Mutating a minibinder against ThiS

A phenylalanine lay on a strand of the thiamine biosynthesis protein ThiS, offering its aromatic ring to a 92-residue minibinder. The same site included several alanines, a tyrosine, some charged residues and the target's tail. Every structure and binding effect described here was predicted by computer rather than measured.

Target sequence: MVLVEFTPNLEKHLACPTQEVEGSSVREVLQACCEQNPELRSYILDDQNRIRKHIAVFVDGVIITDKIQQSDKVKDKSVVYVAQALSGG

Starting binder: NLPEDIFIAGNFVGILLAVGRPAGTEYERVYNALLRAAKFFATFYSLQVLLIAKEKAEEKLRKAKDPREKMYLRIIIKILQMLIEKRKRENQ

Backbone model:
Amino acid sequence: MVLVEFTPNLEKHLACPTQEVEGSSVREVLQACCEQNPELRSYILDDQNRIRKHIAVFVDGVIITDKIQQSDKVKDKSVVYVAQALSGG
Amino acid sequence: NLPEDIFIAGNFVGILLAVGRPAGTEYERVYNALLRAAKFFATFYSLQVLLIAKEKAEEKLRKAKDPREKMYLRIIIKILQMLIEKRKRENQ
Repeated sequence: MVLVEFTPNLEKHLACPTQEVEGSSVREVLQACCEQNPELRSYILDDQNRIRKHIAVFVDGVIITDKIQQSDKVKDKSVVYVAQALSGG
Repeated sequence: NLPEDIFIAGNFVGILLAVGRPAGTEYERVYNALLRAAKFFATFYSLQVLLIAKEKAEEKLRKAKDPREKMYLRIIIKILQMLIEKRKRENQ
């Protein structure tokens, strides 16, 4: 299981709490979170399924390198952290 | 406006602490994790937000009891100071 944590403003706005999901890549992990909360998708992904420019995703403190397909690997007990830059939206 | 910048700066420090904790306790690993995170978010923030964030991190450090939290905050302050100095040079 992979632990997924969101910044307080995302957690509050979307009622998207810290959760555990299965997955071997960031894409799989984010897809599992979006299945549980469909509104999450539009906040973190654009219409081409790329990570939006004001969103950062981290695996165990390391920002992901593949924002297009989110192919970065995750392991059991990894912590995935999703953060939004606050700039008026 | 100053109240918004204060809120943004507090959120920024909180994000950096959240990045640091799962990066572990090895100084170089934590430093690199926090540096990359801070560089990403600083692109969205004004010099004033960066200055306020450093002040908030310094206040948190003065109140901190946990040695791990202290280490993260010292690194955060060092990185923010470097980014602030870079931004001031760019504004000249």

That phenylalanine, the target's Phe58, met Val19 from the binder's first helix and Ala37 and Phe41 from its second. In each step, a script mutated the running best binder, initially the starting design, and the variant was compared with it.

1. Phe41Tyr changed a second-helix ring that rested on the target's Ala56, Phe58, Ala83 and Ala85, while Tyr45Met changed a loop residue that grazed Ala85 and Leu86. With this pair, the binder ended up binding far worse in the prediction. No reliable bound arrangement emerged. A hydroxyl may have been hard to bury in that nonpolar patch, but either mutation could have been responsible.

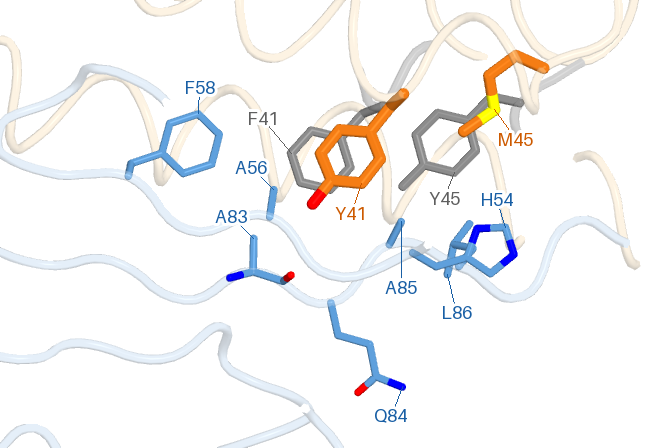
Phe41Tyr and Tyr45Met, with old side chains in gray, new ones in orange, and target residues including Ala56, Phe58 and Leu86 in blue. Only one of the repeated predictions is pictured each time, with dashes for its possible hydrogen bonds; the discussion ignores those that don't recur across predictions.

2. Ala18Arg and Ala23Leu replaced first-helix alanines, the former against the target's Tyr81, the latter just reaching Asp60 and Gly61. Predicted affinity following these mutations turned out much higher, and the variant became the running best. Arg18 kept the Tyr81 contact and formed a salt bridge with the target's Glu5, while Leu23 settled on Gly61. Charge pairing and added packing probably outweighed the loss of contact between binder Pro22 and target Val79, and between binder Phe41 and target Ala83.

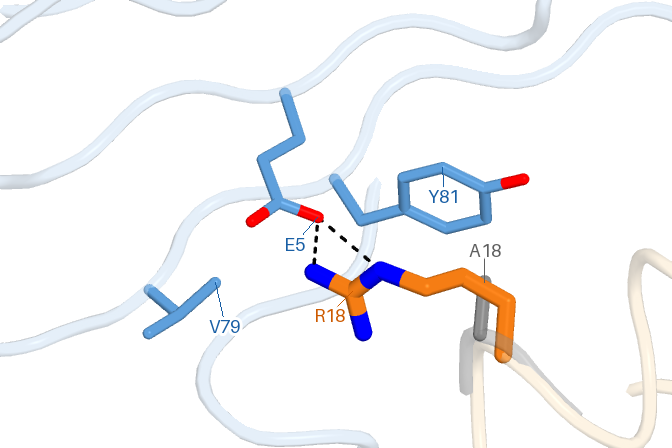
Ala18Arg with the target's Glu5, Val79 and Tyr81.

3. Asn11Trp altered a first-helix residue lying against the target's Leu86, and Tyr45Asp replaced the loop tyrosine that brushed Ala85 and Leu86. They left the design a far weaker predicted binder. It could not be placed with confidence, so crowding by tryptophan and an unwelcome charge near the tail remained guesses.

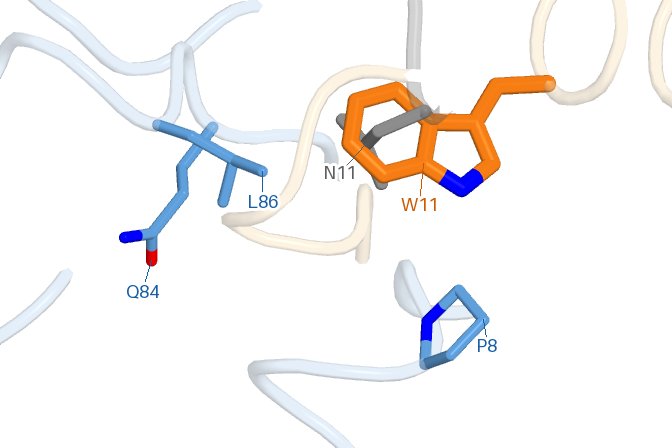
Asn11Trp, overlaid on the earlier design's pose, with the target's Pro8, Gln84 and Leu86.

4. In the first helix, Phe7Gly removed a ring from the target's Leu86, and Ile15Met changed a contact with Thr7 and Ala83. Here the modelled binder ended up binding worse. Gly7 made no lasting contact, and Met15 kept only Thr7. Lost packing was a likely cause, perhaps compounded by glycine's tendency to loosen helices.

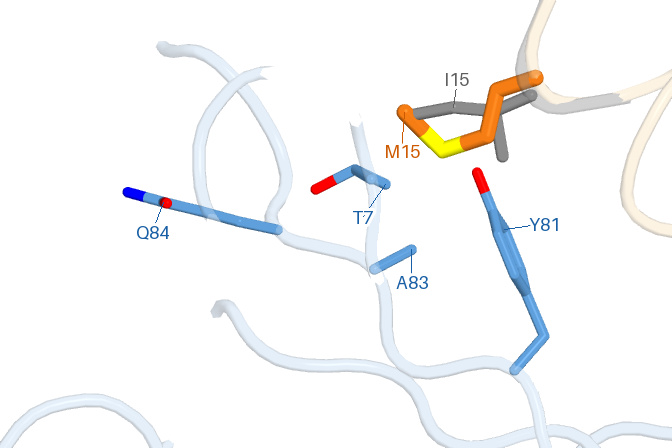
Ile15Met with the target's Thr7, Tyr81 and Ala83.

5. Pro22Leu and Leu23Ser changed first-helix neighbors that leaned on the target's Asp60 and Gly61, respectively. Computed affinity turned out higher, and both mutations joined Arg18 in the running best. Leu22 lay against the target's Val79 and Tyr81, whereas Ser23 only skimmed Asp60 and Gly61. Covering that hydrophobic strand surface was plausibly worth more than the packing given up at position 23, though neither mutation was tried alone.

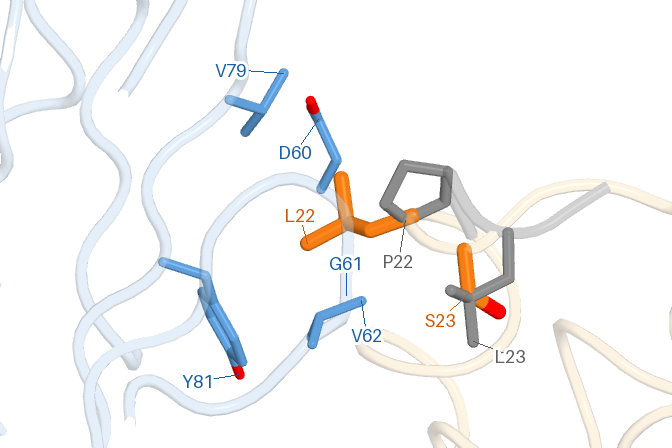
Pro22Leu and Leu23Ser with the target's Asp60, Gly61, Val79 and Tyr81.

6. Phe12Leu in the first helix and Ala38Gly in the second changed residues with no regular target contact. The pair left the design a much weaker binder in the model. Neither new residue engaged the target, but the binder shifted: its Phe7 lost the target's Leu86, and its Val19 lost Gly61 and Tyr81. The smaller residues may have undermined the internal packing that positioned the helices.

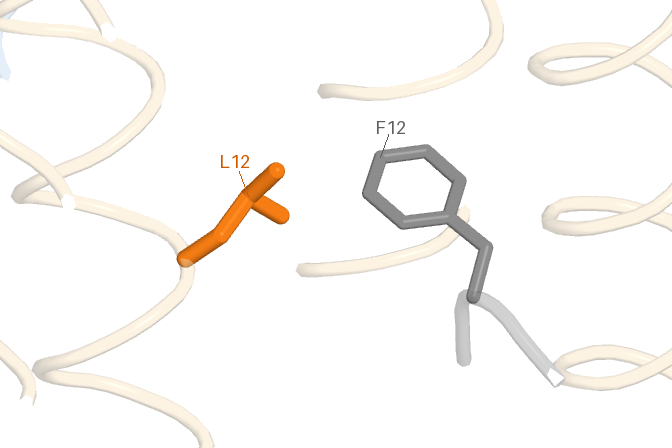
Phe12Leu, with the old binder overlaid on the new pose and no target residue near enough to draw.

7. Gly10Glu and Thr43Ser, in the first and second helices, also replaced residues without a steady hold on the target. The binder ended up with about the same predicted binding as before, and the running best stayed unchanged. The new side chains made no persistent contact either, which probably explained the tolerance.

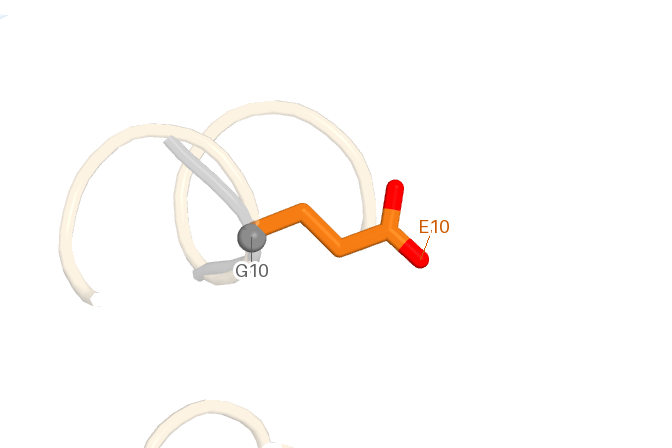
Gly10Glu, with no target residue within drawing range.

8. Ile8Ser changed a first-helix contact with the target's Leu86, and Leu22Ile reshaped the side chain on Val79 and Tyr81. Expected affinity following the pair turned out far lower. Ser8 hydrogen-bonded to the target backbone at Leu86 and Gly88, and Ile22 kept its partners and added Asp60. Some packing was gained elsewhere, but the binder's Arg18 and Arg36 stopped packing against the target's Glu5 and Ile63, respectively. The gains may not have repaid those losses, and both new residues are less favorable in helices than those they replaced.

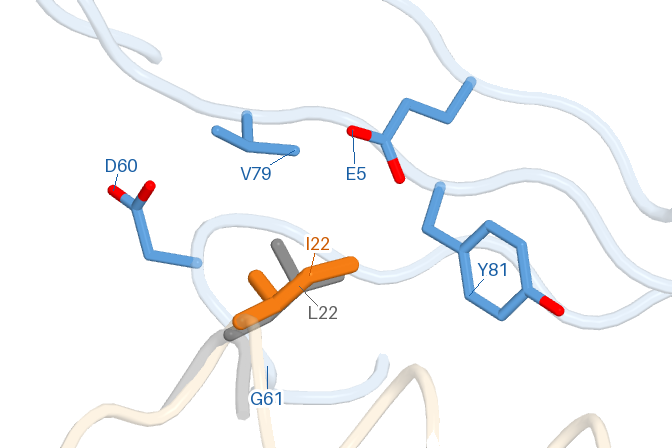
Leu22Ile with the target's Asp60, Val79 and Tyr81.

9. Ile8Ser again took the isoleucine off the target's Leu86, now alongside Phe44Glu, which removed a second-helix ring from Lys53, His54 and Ala85. This left the design a weaker predicted binder. Ser8 made the same backbone bonds, and Glu44 touched and hydrogen-bonded to His54 alone, while binder Arg18 again lost its packing on Glu5. Polar bonds seemed a poor trade for nonpolar coverage here.

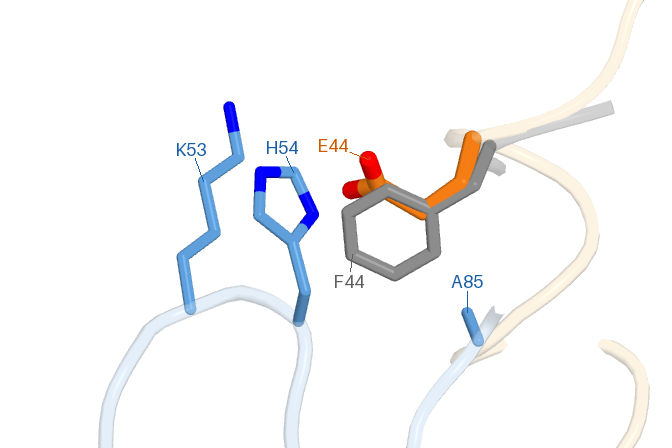
Phe44Glu with the target's Lys53, His54 and Ala85.

10. Leu22Val shortened the side chain on the target's Val79 and Tyr81, and Phe41Val the one on Ala56, Phe58 and Ala85. As for this pair, the binder ended up binding far worse in the calculation. Val22 retained only Val79, and Val41 scarcely reached Ala85. Other contacts rearranged, including gains along the target's tail, but valine was probably too short to cover either patch.

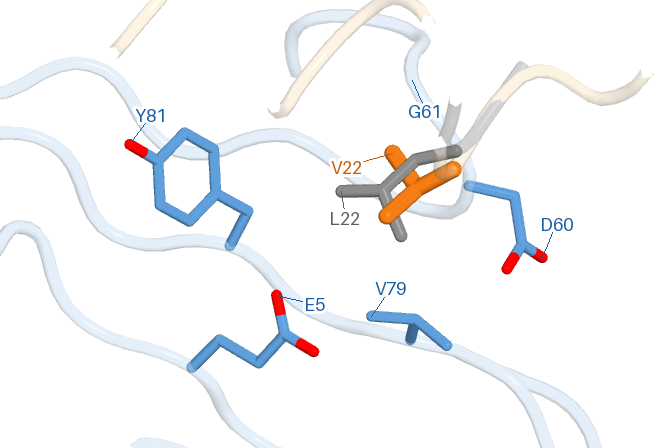
Leu22Val with the target's Asp60, Val79 and Tyr81.

11. Phe40Leu replaced a second-helix ring on the target's Ile55, Ala56 and Ile63, and Phe44Met the ring on Lys53, His54 and Ala85. Modelled affinity turned out much lower. Leu40 held only Ile63, Met44 lost Lys53, and binder Arg18 no longer packed against Glu5, although binder Ile8 gained the target's Ser87. Hydrophobicity alone apparently could not stand in for the breadth of the rings.

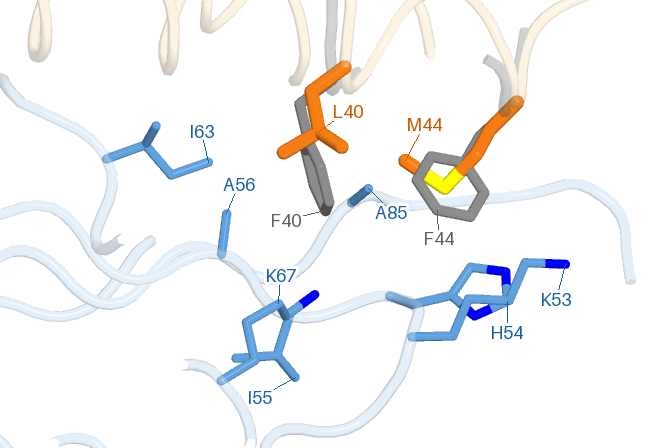
Phe40Leu and Phe44Met with the target's Lys53, His54, Ile55, Ala56 and Ile63.

12. Ile8Tyr enlarged the residue against the target's Leu86, while Arg36Gln shortened a second-helix side chain lying on Ile63. Together they left the design a far weaker binder by prediction. No dependable complex was obtained, so there were no contacts to explain the drop.

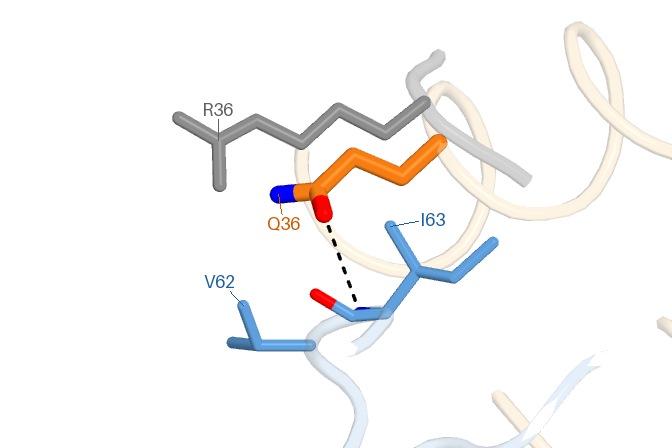
Arg36Gln with the target's Val62 and Ile63.

13. Arg29Asp replaced a second-helix residue that hydrogen-bonded to the backbone of the target's Asp60, and Phe40Leu again replaced the ring on Ile55, Ala56 and Ile63. The binder ended up with far worse predicted binding. Asp29 lost touch with the target, Leu40 only grazed Ala56 and Ile63, and binder Arg18 lost its packing on Glu5. Aspartate cannot donate arginine's hydrogen bond and may have been repelled by Asp60, while leucine again seemed too small.

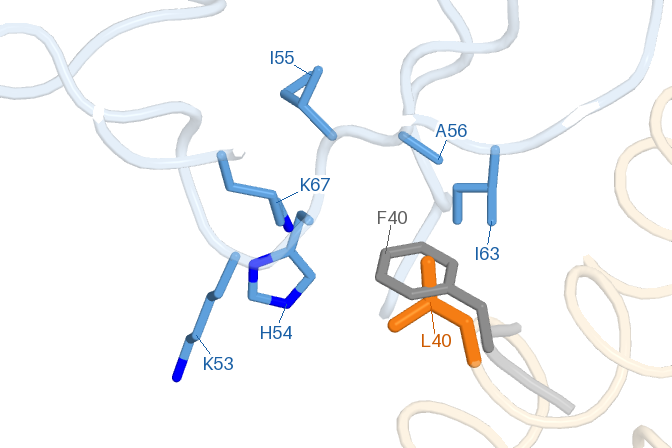
Phe40Leu with the target's Ile55, Ala56 and Ile63.

14. Ala33Ser changed a second-helix residue in faint contact with the target's Gly61, and Tyr45Asp removed a tyrosine that by now hydrogen-bonded to the Leu86 backbone. Computed affinity following these mutations turned out far lower. The binder shifted, with Ser33 resting on Gly61 and bonding to its backbone, and Asp45 making no stable contact. Losing the tyrosine's hold on the tail may have outweighed the new bond.

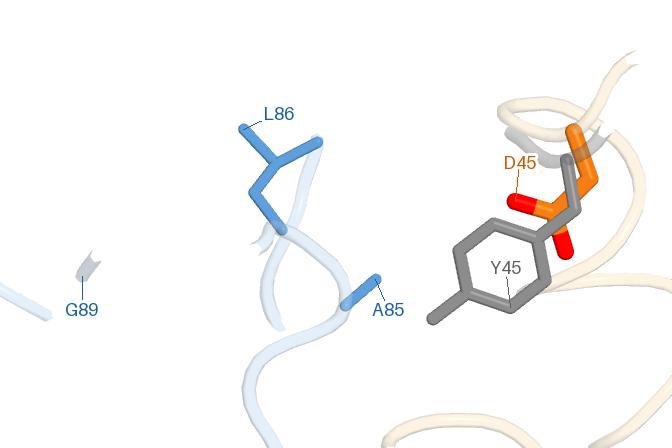
Tyr45Asp with the target's Ala85, Leu86 and Gly89.

15. Ala33Ser, at the same light contact with the target's Gly61, came with Phe41Pro, which removed the ring from Ala56, Phe58 and Ala85. They left the design a much weaker predicted binder. Its placement on the target was uncertain. Proline could have both distorted the second helix and left the nonpolar patch uncovered.

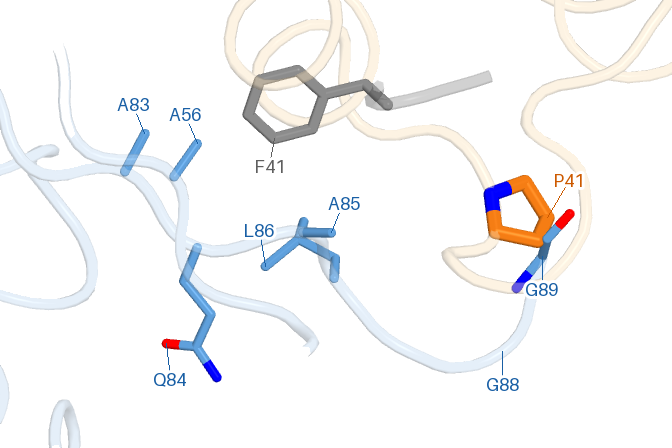
Phe41Pro, overlaid on the earlier design's pose, with the target's Ala56, Ala83 and Ala85.

16. Asn11Lys put a charge where asparagine had met the target's Leu86, and Phe41Leu put a smaller side chain in place of the ring on Ala56, Phe58 and Ala85. The modelled binder ended up binding far worse. No trustworthy arrangement was found. The result fitted a need for phenylalanine at position 41, although the lysine may also have contributed.

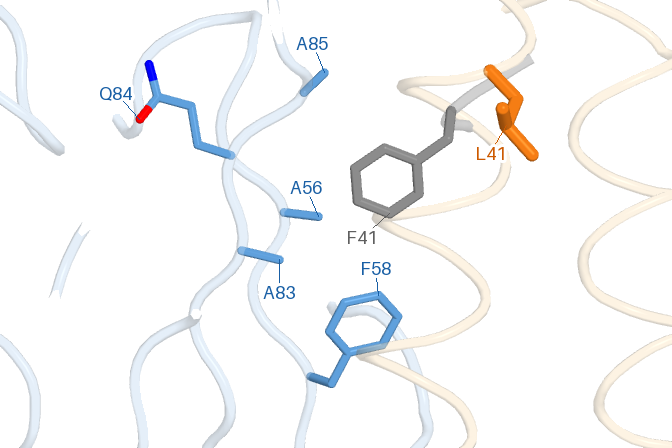
Phe41Leu, overlaid on the earlier design's pose, with the target's Ala56, Phe58 and Ala85.

The best design overall came from step 5 and differed from the start by Ala18Arg, Pro22Leu and Ala23Ser. It was predicted to bind far better than the starting binder, through a confidently modelled interface.

Final binder: NLPEDIFIAGNFVGILLRVGRLSGTEYERVYNALLRAAKFFATFYSLQVLLIAKEKAEEKLRKAKDPREKMYLRIIIKILQMLIEKRKRENQ

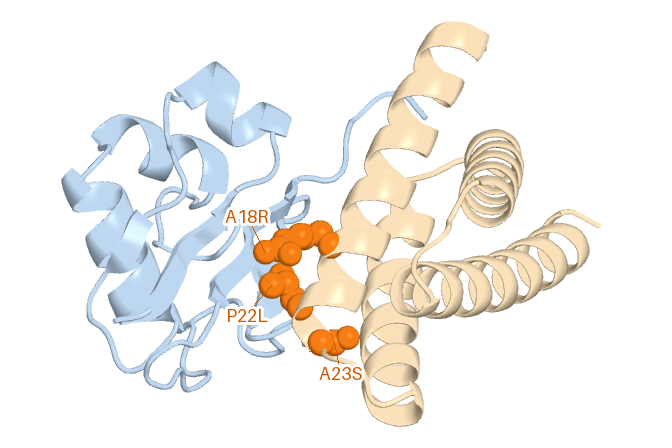
The final complex, with the target in pale blue, the binder in pale orange and side chains that differ from the start as orange spheres.

The predictions favored a broad aromatic face on the binder's second helix: Phe40 on the target's Ile55, Ala56 and Ile63, Phe41 on Ala56, Phe58 and Ala85, and Phe44 on Lys53, His54 and Ala85. On the first helix, they favored an arginine at 18 to pair with the target's Glu5, and a leucine at 22 to span Val79 and Tyr81. The binder's Phe7, Ile8 and Asn11 gathered around the target's Leu86, with binder Ile15 on Thr7 and Ala83, and binder Arg36 on Ile63. Its Arg29 and Tyr45 bonded to the target backbone. Its Val19 and Ala37 stayed on Phe58 but were never varied.

Because mutations came in pairs, each position's share remained an inference. Overall, the predictions argued against replacing the interface phenylalanines, placing aspartate at 29 or 45, trading nonpolar packing for hydrogen bonds, and shrinking the binder's Phe12 and Ala38 together, even though neither steadily touched the target.